Researcher: The target is a DUF5071 domain-containing protein from Bacteroidota: MNLQDLVPKEKGDDQNIRKLKKLSFEEIQPIIPNLLMWLQDINWPIATDVADVLEPFSDKLTPYLMEIFKTKDGMWKYWILTIYGRETRDEIFLKEITRIATIPTRDEVECEVDLEAQAILNGDYK

The starting design is a 71-residue minibinder: QARPISKRMLRIYLRYAKRLARRARRRGDPDRADALERLARWIEARLDDPSYNPRGVRPDAFLDEFQRFVQ

This is the structural model for those sequences.
Amino acid sequence: MNLQDLVPKEKGDDQNIRKLKKLSFEEIQPIIPNLLMWLQDINWPIATDVADVLEPFSDKLTPYLMEIFKTKDGMWKYWILTIYGRETRDEIFLKEITRIATIPTRDEVECEVDLEAQAILNGDYK
Amino acid sequence: QARPISKRMLRIYLRYAKRLARRARRRGDPDRADALERLARWIEARLDDPSYNPRGVRPDAFLDEFQRFVQ
């Protein structure tokens, strides 16, 4: 199987989105990190398609999302948090949201990831 | 094919637009804040529409409008 061939290759590449939506979690799992890279800027044309592909698996993404929070990419963290952090019940993810709200890194402050985390914990979903 | 924007993604963009509008007002840019609030109301109208068909909203056109406000 050429699973990596299904990963979008450029910001407008939607040719495989329908195929990606048909995959089970076990089938898509090896390329989840590559798909999550497309959420670095939600203004990219492909980003909403990728978010929709991953939506059925939201409660299974935590290990992959935690790797993102180890980076210094504050905007990537912001989008991951606002897409997945609001409805999570995962204890590991909630602990990370709490850390961001209370002990944010520099990139998290600069990109207002700390404010988003605070809003999530306060139940402010406007 | 049209690439629709789901209501879930519209809610995400709505929150971001409201945040940017508040930031623009704090920075003394009311024209930008007003434009972002108009975008927010446009999104809210789509979210409140029970007949909203995500396949009928073209993501590229929507994101082009959004990008003009978030620059």
């Amino acid at each position: 199987m050429n699973l990596q061939d299904l990963v979008p290759k450029e910001k407008g590449d939607d040719q495989n989105i329908r195929k990606l939506k048909k995959l089970s979690f076990e089938e898509i799992q090896p390329i989840i990190p590559n798909l999550l890279m497309w959420l670095q800027d939600i203004n990219w044309p492909i980003a909403t398609d990728v978010a929709d592909v991953l939506e059925p698996f939201s409660d299974k993404l935590t290990p992959y999302l935690m790797e993102i929070f180890k980076t210094k990419d504050g905007m990537w963290k912001y989008w991951i948090l606002t897409i997945y952090g609001r409805e999570t019940r995962d204890e590991i993810f909630l602990k990370e949201i709490t850390r961001i709200a209370t002990i944010p890194t520099r990139d998290e402050v600069e990109c207002e990831v700390d404010l988003e985390a605070q809003a999530i914990l306060n139940g402010d979903y406007k | 094919q049209a690439r629709p924007i789901s209501k879930r993604m519209l809610r995400i963009y709505l929150r971001y637009a409201k945040r940017l509008a508040r930031r623009a007002r704090r920075r003394g840019d009311p024209d930008r804040a007003d434009a972002l609030e108009r975008l927010a109301r446009w999104i809210e109208a789509r979210l409140d529409d029970p007949s909203y068909n995500p396949r009928g909203v073209r993501p590229d056109a929507f994101l082009d409008e959004f990008q003009r406000f978030v620059q």

What is the site like?

Modeller: It combines hydrophobic target residues, including Ile42, Trp79 and Ile83, with charged ones such as Asp49, Arg86 and Glu112. All structures and effects on binding here are computed, not measured.

Researcher: Trial 1 is p.Met9Phe/p.Tyr13Met/p.Pro59Lys. In binder helix 1, Met9 and Tyr13 touch target Ile42 and Thr48; Pro59, in helix 3, has no lasting contact. Any predicted binding penalty?

Modeller: None; it's a bonus, and all three edits carry forward. The binder shifts, with Phe9 against target Thr48 and Met13 disengaged. Lys59 hydrogen-bonds to target Thr48 and pairs with Asp49, plausibly adding an anchor.

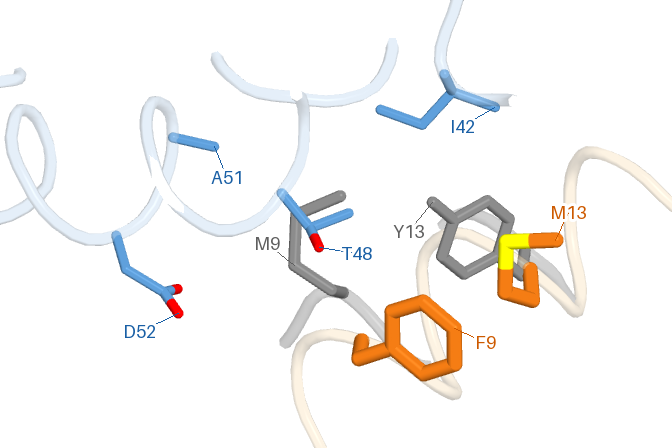
Binder edits p.Met9Phe/p.Tyr13Met near target Ile42 and Thr48, with old side chains gray, new ones orange and target residues blue. Only one of the repeated predictions is pictured each time, with dashes for its possible hydrogen bonds; the discussion ignores those that don't recur across predictions.

Researcher: Trial 2 is p.Arg8Lys/p.Arg15Asp/p.Tyr16Ala, in helix 1. Arg8 contacts target Asp52 and Glu55; Arg15, target Thr82 and Arg86; Tyr16, target Ile42, Asn43 and Trp79. Is the predicted effect on affinity positive, negative, or null?

Modeller: Strongly negative, with no reliable placement of the binder. Losing the aromatic ring may matter, but the edits aren't separated.

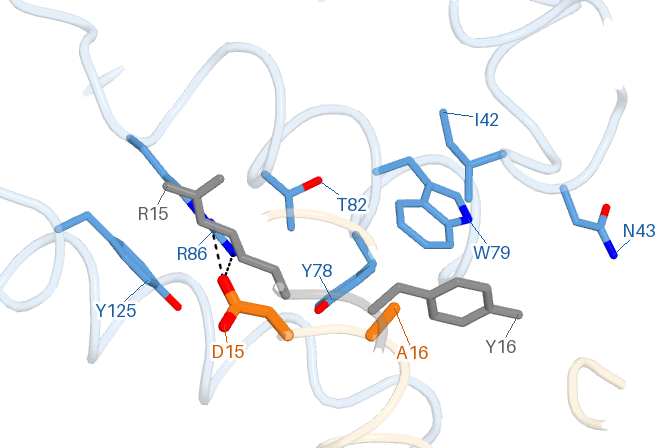
Edits p.Arg15Asp/p.Tyr16Ala with target Trp79 and Arg86.

Researcher: Trial 3 is p.Arg8Lys/p.Arg15Asp/p.Asp60Tyr. The arginines start with those same contacts; Asp60, in helix 3, has no steady partner. Rate this modification.

Modeller: Highly beneficial, by prediction; it becomes the best design so far. In a shifted pose, Lys8 hydrogen-bonds to target Ile83's backbone, Tyr60 rests on target Pro45, and Phe9 packs more widely. Asp15 forms a salt bridge with target Arg86, probably turning repulsion into attraction.

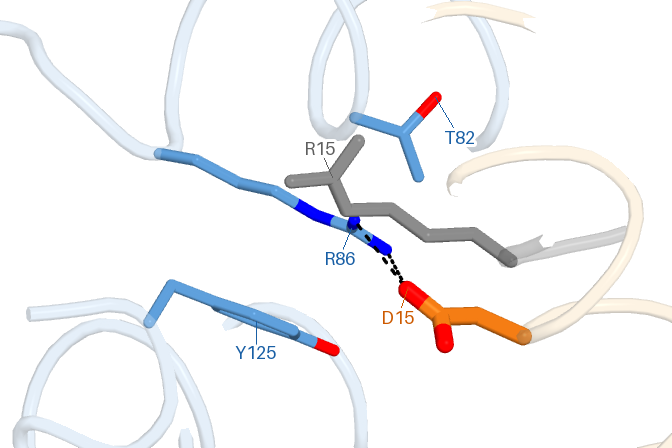
Edit p.Arg15Asp with target Thr82 and Arg86.

Researcher: Trial 4 is p.Met13Phe/p.Tyr16Leu/p.Arg19Ile. Met13 now touches target Ile42, and Tyr16 target Met75, Tyr78 and Trp79. Arg19 hydrogen-bonds to target Tyr78 and pairs with Glu112 and Glu116. Does predicted binding drop?

Modeller: Yes, sharply, leaving no trustworthy pose. Leucine lacks the ring and isoleucine the charge that this patch seems to suit.

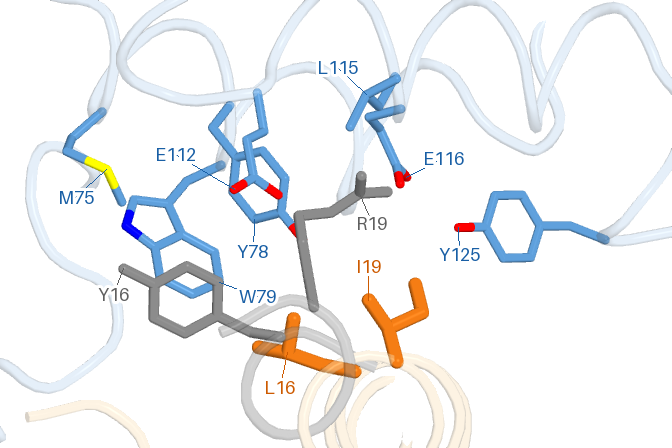
Edits p.Tyr16Leu/p.Arg19Ile with target Tyr78, Trp79 and Glu112.

Researcher: Trial 5 is p.Gln1Tyr/p.Arg19Ile/p.Leu63Asn. Arg19 holds those glutamates, terminal Gln1 grazes target Asp14 and Arg18, and Leu63, in helix 3, lies against target Asn43 and Pro45. Is modelled binding diminished?

Modeller: Yes, greatly. Ile19 keeps only packing against target Tyr78, Asn63 makes glancing contacts, and Tyr1 finds no partner. Lost salt bridges and weaker packing could both contribute.

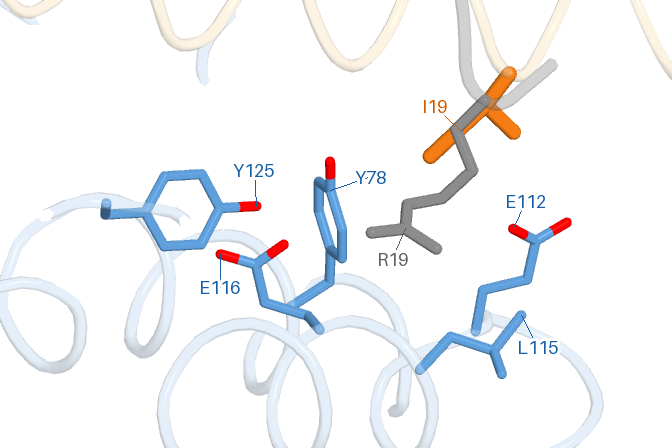
Edit p.Arg19Ile with target Tyr78, Glu112 and Glu116.

Researcher: Trial 6 is p.Ile5Leu/p.Lys8Arg/p.Phe66Gln. Loop residue Ile5 has no steady contact, Lys8 holds target Ile83, and Phe66, in helix 3, touches target Asn43. Does this reduce predicted affinity?

Modeller: Yes, substantially. Arg8 keeps target Ile83 and Leu5 brushes target Thr48, but Gln66 disengages and Phe9 loses target Ile83. The missing ring at 66 is a plausible cause.

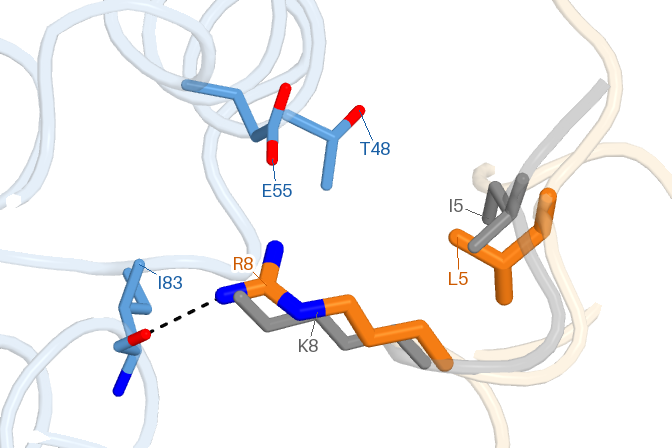
Edits p.Ile5Leu/p.Lys8Arg with target Thr48 and Ile83.

Researcher: Trial 7 is p.Arg19Tyr/p.Lys59Asn/p.Tyr60Met. Arg19 pairs with the target glutamates and Lys59 with target Asp49; Lys59 and Tyr60 both touch target Pro45. Any predicted penalty?

Modeller: Yes, a large one. The binder shifts, Tyr19 merely leans on target Glu112, and Asn59 and Met60 lose contact. Removing positive charge at two acidic patches probably hurts.

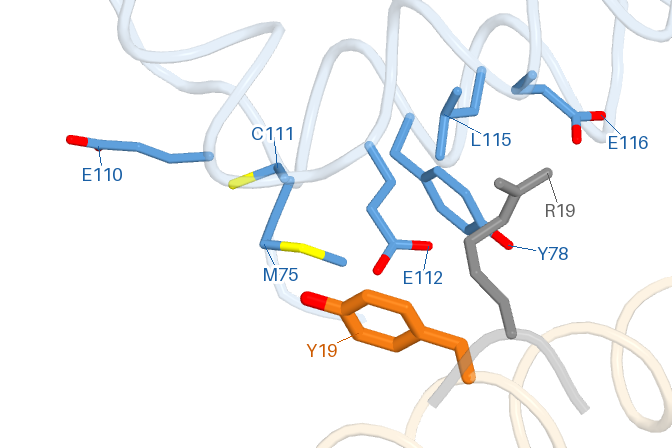
Edit p.Arg19Tyr with target Tyr78 and Glu112.

Researcher: Trial 8 is p.Gln1Ser/p.Lys8Arg/p.Tyr16Ala. Gln1 skims the target, Lys8 holds target Ile83, and Tyr16 covers target Met75, Tyr78 and Trp79. Is the computed effect positive, negative, or null?

Modeller: Very negative, and no dependable complex emerges. Alanine's methyl group is presumably too small to cover that patch.

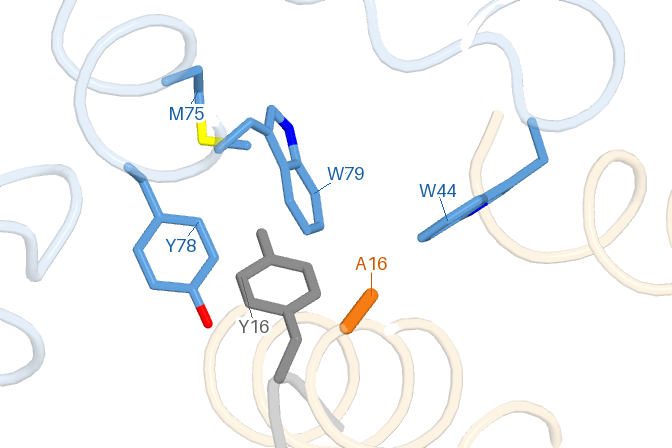
Edit p.Tyr16Ala with target Met75, Tyr78 and Trp79.

Researcher: Trial 9 is p.Gln1Tyr/p.Tyr16Met/p.Arg19Asn. Gln1 is peripheral, Tyr16 covers that aromatic patch, and Arg19 reaches the target glutamates. How does it rate?

Modeller: Very harmful, the prediction suggests, and the pose is uncertain. Methionine probably can't replace a flat ring, nor short, neutral asparagine a long cation.

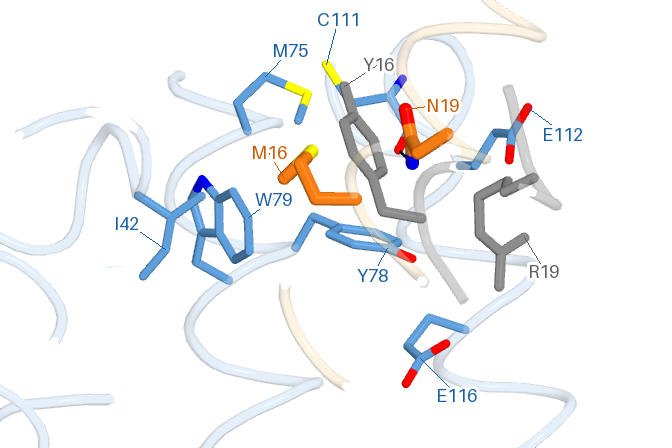
Edits p.Tyr16Met/p.Arg19Asn with target Trp79, Glu112 and Glu116.

Researcher: Trial 10 is p.Gln1Ser/p.Lys8Arg/p.Arg68Ser. Gln1 grazes target Asp14, Lys8 holds target Ile83, and Arg68, in helix 3, has no steady partner. Does modelled binding drop?

Modeller: No, it holds about steady, and the edits aren't kept. Ser1 makes a backbone hydrogen bond with target Asp14, and Arg8 retains the bond to target Ile83. Trial 8 shares those two edits, which points to p.Tyr16Ala as the problem there.

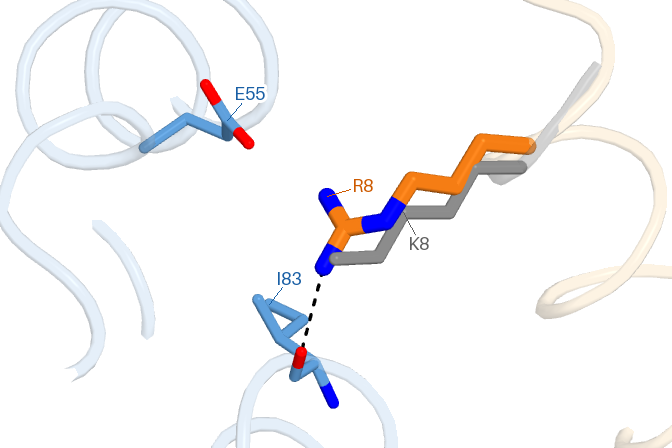
Edit p.Lys8Arg with target Glu55 and Ile83.

Researcher: Trial 11 is p.Tyr16His/p.Arg19Tyr/p.Tyr60Gln. The old residues meet the target's aromatic patch, glutamates and Pro45, respectively. Is predicted binding diminished?

Modeller: Yes, severely. In a shifted pose, His16 hydrogen-bonds to target Asn43 and Tyr19 to target Cys111's backbone, while Gln60 hardly reaches target Pro45. The new bonds apparently can't offset the lost salt bridges and packing.

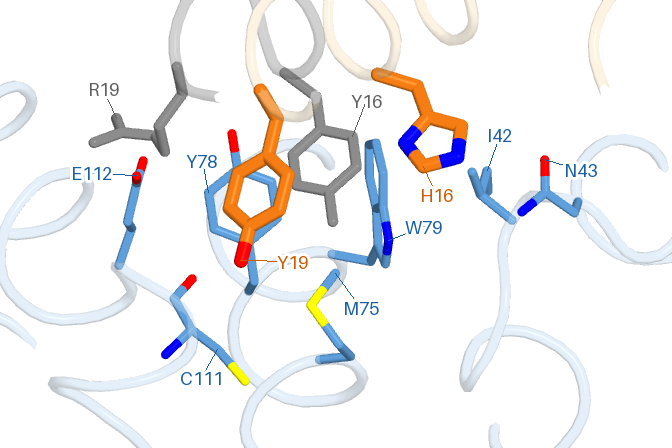
Edits p.Tyr16His/p.Arg19Tyr with target Asn43, Trp79 and Cys111.

Researcher: Trial 12 is p.Arg3Lys/p.Arg19Tyr/p.Leu63Ile. Loop residue Arg3 pairs with target Asp49 and Asp52, Arg19 with the glutamates, and Leu63 touches target Asn43 and Pro45. Does this reduce expected affinity?

Modeller: Yes, greatly, with no credible pose to inspect. Two edits are conservative, so I suspect the lost charge at 19, though it isn't isolated.

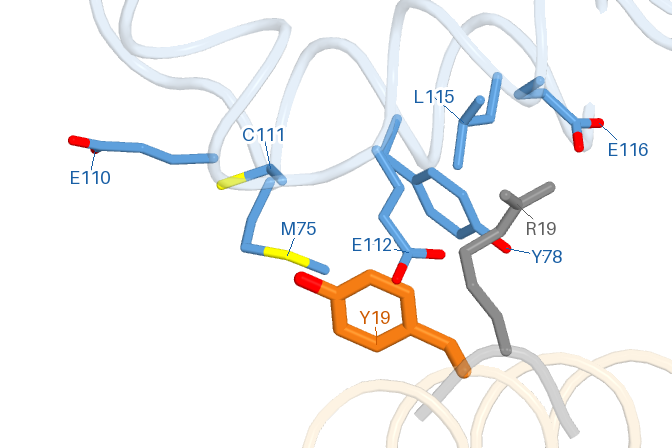
Edit p.Arg19Tyr with target Glu112 and Glu116.

Researcher: Trial 13 is p.Lys8Arg/p.Arg19Asn/p.Tyr60Leu. The old residues contact the target's Ile83, glutamates and Pro45, respectively. Any computed penalty?

Modeller: Yes, a heavy one, and the binder can't be placed reliably. Arg8 is tolerated in trial 10, making the changes at 19 and 60 likelier causes.

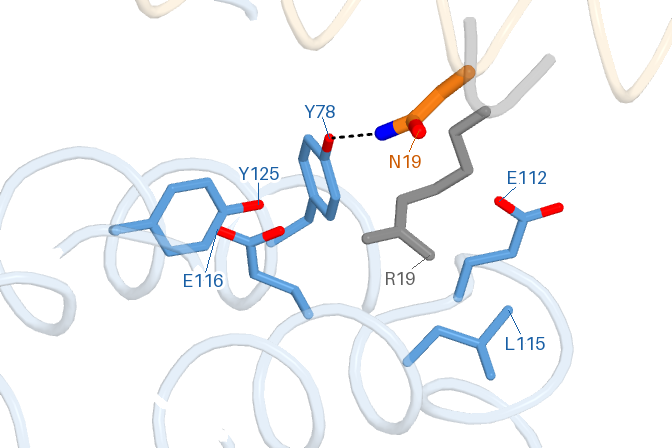
Edit p.Arg19Asn with target Tyr78, Glu112 and Glu116.

Researcher: Trial 14 is p.Phe9Ala/p.Lys59Arg/p.Phe66Leu. Phe9 nestles among target Ile42, Thr48, Ala51 and Ile83; Lys59 holds target Pro45 and Asp49; Phe66 touches target Asn43. Positive, negative, or null?

Modeller: Strongly negative, as modelled. The pose shifts, Ala9 reaches only target Thr48, and Leu66 disengages. Arg59 hydrogen-bonds to target Pro45 and Thr48 but loses the salt bridge. Removing both rings probably costs important packing.

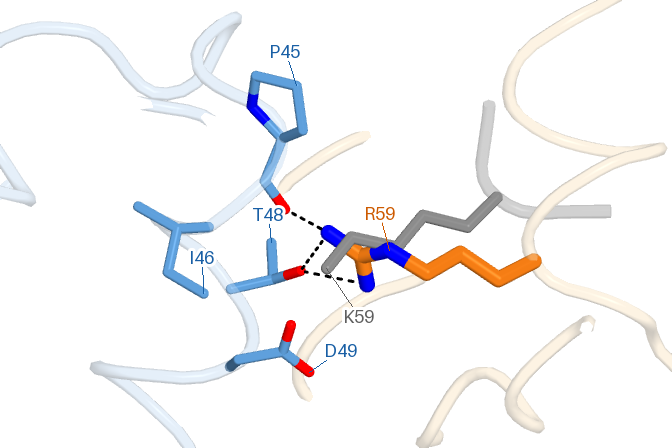
Edit p.Lys59Arg with target Pro45, Thr48 and Asp49.

Researcher: Trial 15 is p.Tyr16Trp/p.Lys59Arg/p.Leu63Gln. Tyr16 covers the aromatic patch, Lys59 holds target Pro45 and Asp49, and Leu63 touches target Asn43 and Pro45. Rate this one.

Modeller: Predicted to be very harmful. Yet Trp16 covers the same patch, Arg59 pairs with target Asp49, and Gln63 hydrogen-bonds to target Trp44's backbone. The contacts don't explain this result.

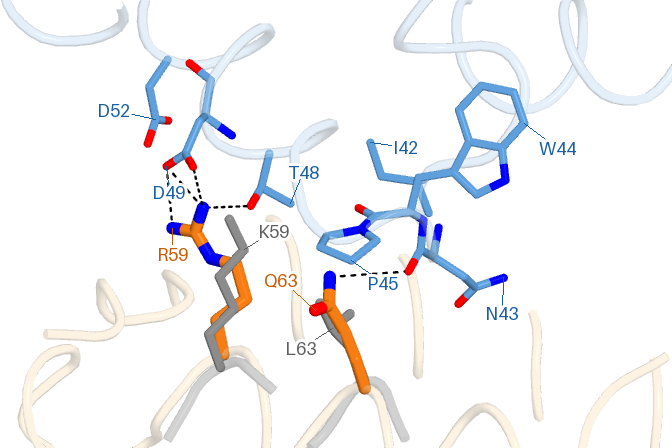
Edits p.Lys59Arg/p.Leu63Gln with target Trp44, Pro45 and Asp49.

Researcher: Trial 16 is p.Ile5Leu/p.Leu10Ile/p.Asp29Gln. Ile5 and Asp29 lie in loops and Leu10 in helix 1, none steadily touching the target. Does predicted binding drop?

Modeller: No, it climbs, making this the best design so far. Leu5 settles against target Thr48, while Ile10 and Gln29 stay off the interface, and Lys59 and Leu63 lose target Pro45. Leucine's different branching may improve the fit, but indirect effects of the other edits are possible.

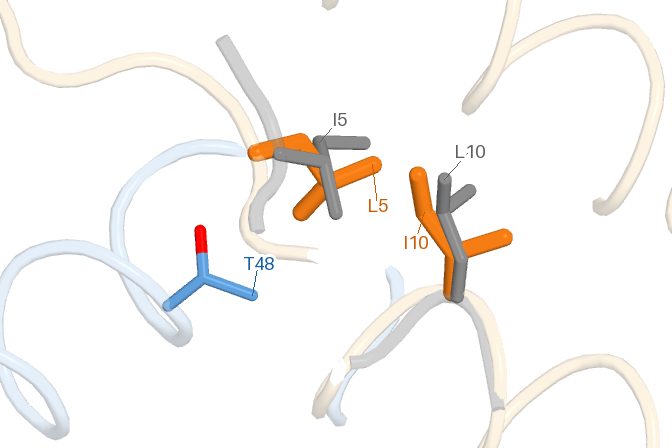
Edits p.Ile5Leu/p.Leu10Ile with target Thr48.

Researcher: Trial 17 is p.Tyr16Ala/p.Phe66Val/p.Arg68Ser. Tyr16 covers the aromatic patch, Phe66 meets target Asn43, and Arg68 has no partner. Is computed binding diminished?

Modeller: Yes, drastically, with no convincing pose. Ser68 is tolerated in trial 10, so the lost rings are the likelier explanation.

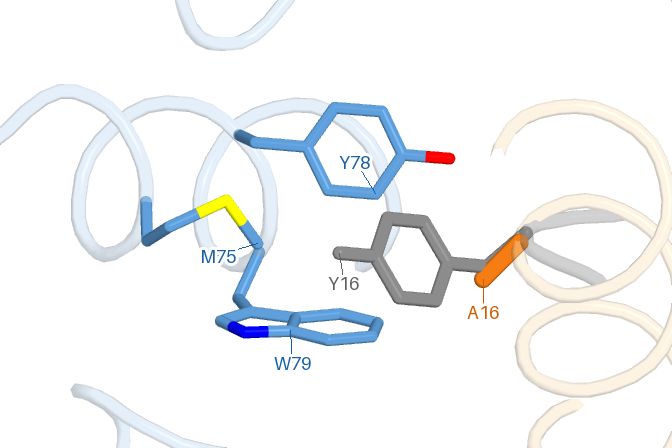
Edit p.Tyr16Ala with target Met75, Tyr78 and Trp79.

Researcher: Trial 18 is p.Tyr16Ala/p.Lys18Arg/p.Arg23Lys, in helix 1. Tyr16 covers the same patch, Lys18 has no steady contact, and Arg23 hydrogen-bonds to target Glu110's backbone. Does this reduce predicted affinity?

Modeller: Yes, by a lot. Ala16 touches only target Trp79, Lys23 loses the hydrogen bond, and Arg18 stays clear. Reduced packing at 16 again seems to contribute.

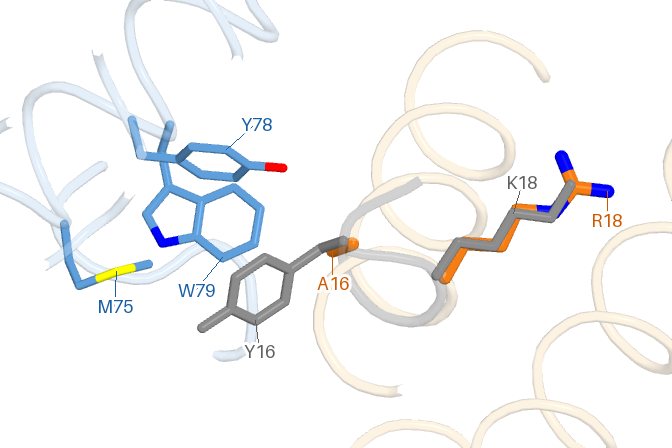
Edits p.Tyr16Ala/p.Lys18Arg with target Met75, Tyr78 and Trp79.

Researcher: Which design is best overall?

Modeller: The one carrying the edits of trials 1, 3 and 16, confidently placed and predicted to bind far better than the start: QARPLSKKFIRIMLDYAKRLARRARRRGQPDRADALERLARWIEARLDDPSYNPRGVRKYAFLDEFQRFVQ

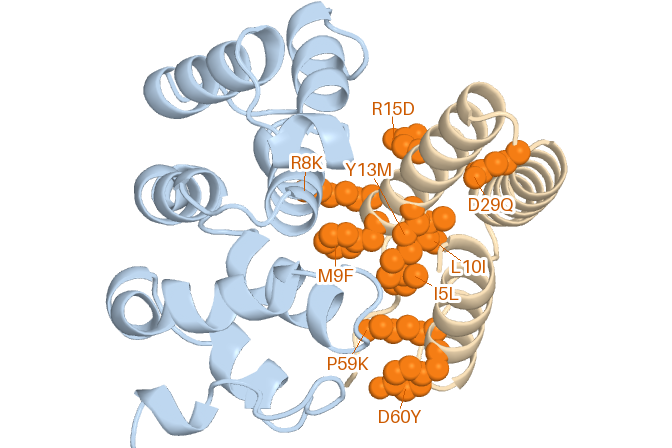
The final complex, with the target pale blue, the binder pale orange and side chains differing from the start as orange spheres.

Researcher: What does this target want from a binder?

Modeller: The predictions favor a hydrophobic face on helix 1: Phe9 between target Ile42 and Ile83, Ile12 against target Trp79, Met13 on target Ile42, and Tyr16 over target Met75, Tyr78 and Trp79. Around it they favor complementary charges: Asp15 for target Arg86, Arg19 for target Glu112 and Glu116, and Lys59 for target Asp49. Leu5, Tyr60 and Phe66 extend the packing, and position 8 appears to accept lysine or arginine.

They disfavor replacing Tyr16, neutralizing Arg19, or removing the rings at 9, 60 and 66. Every trial combines edits, so these preferences are inferences, best supported at binder positions 16 and 19.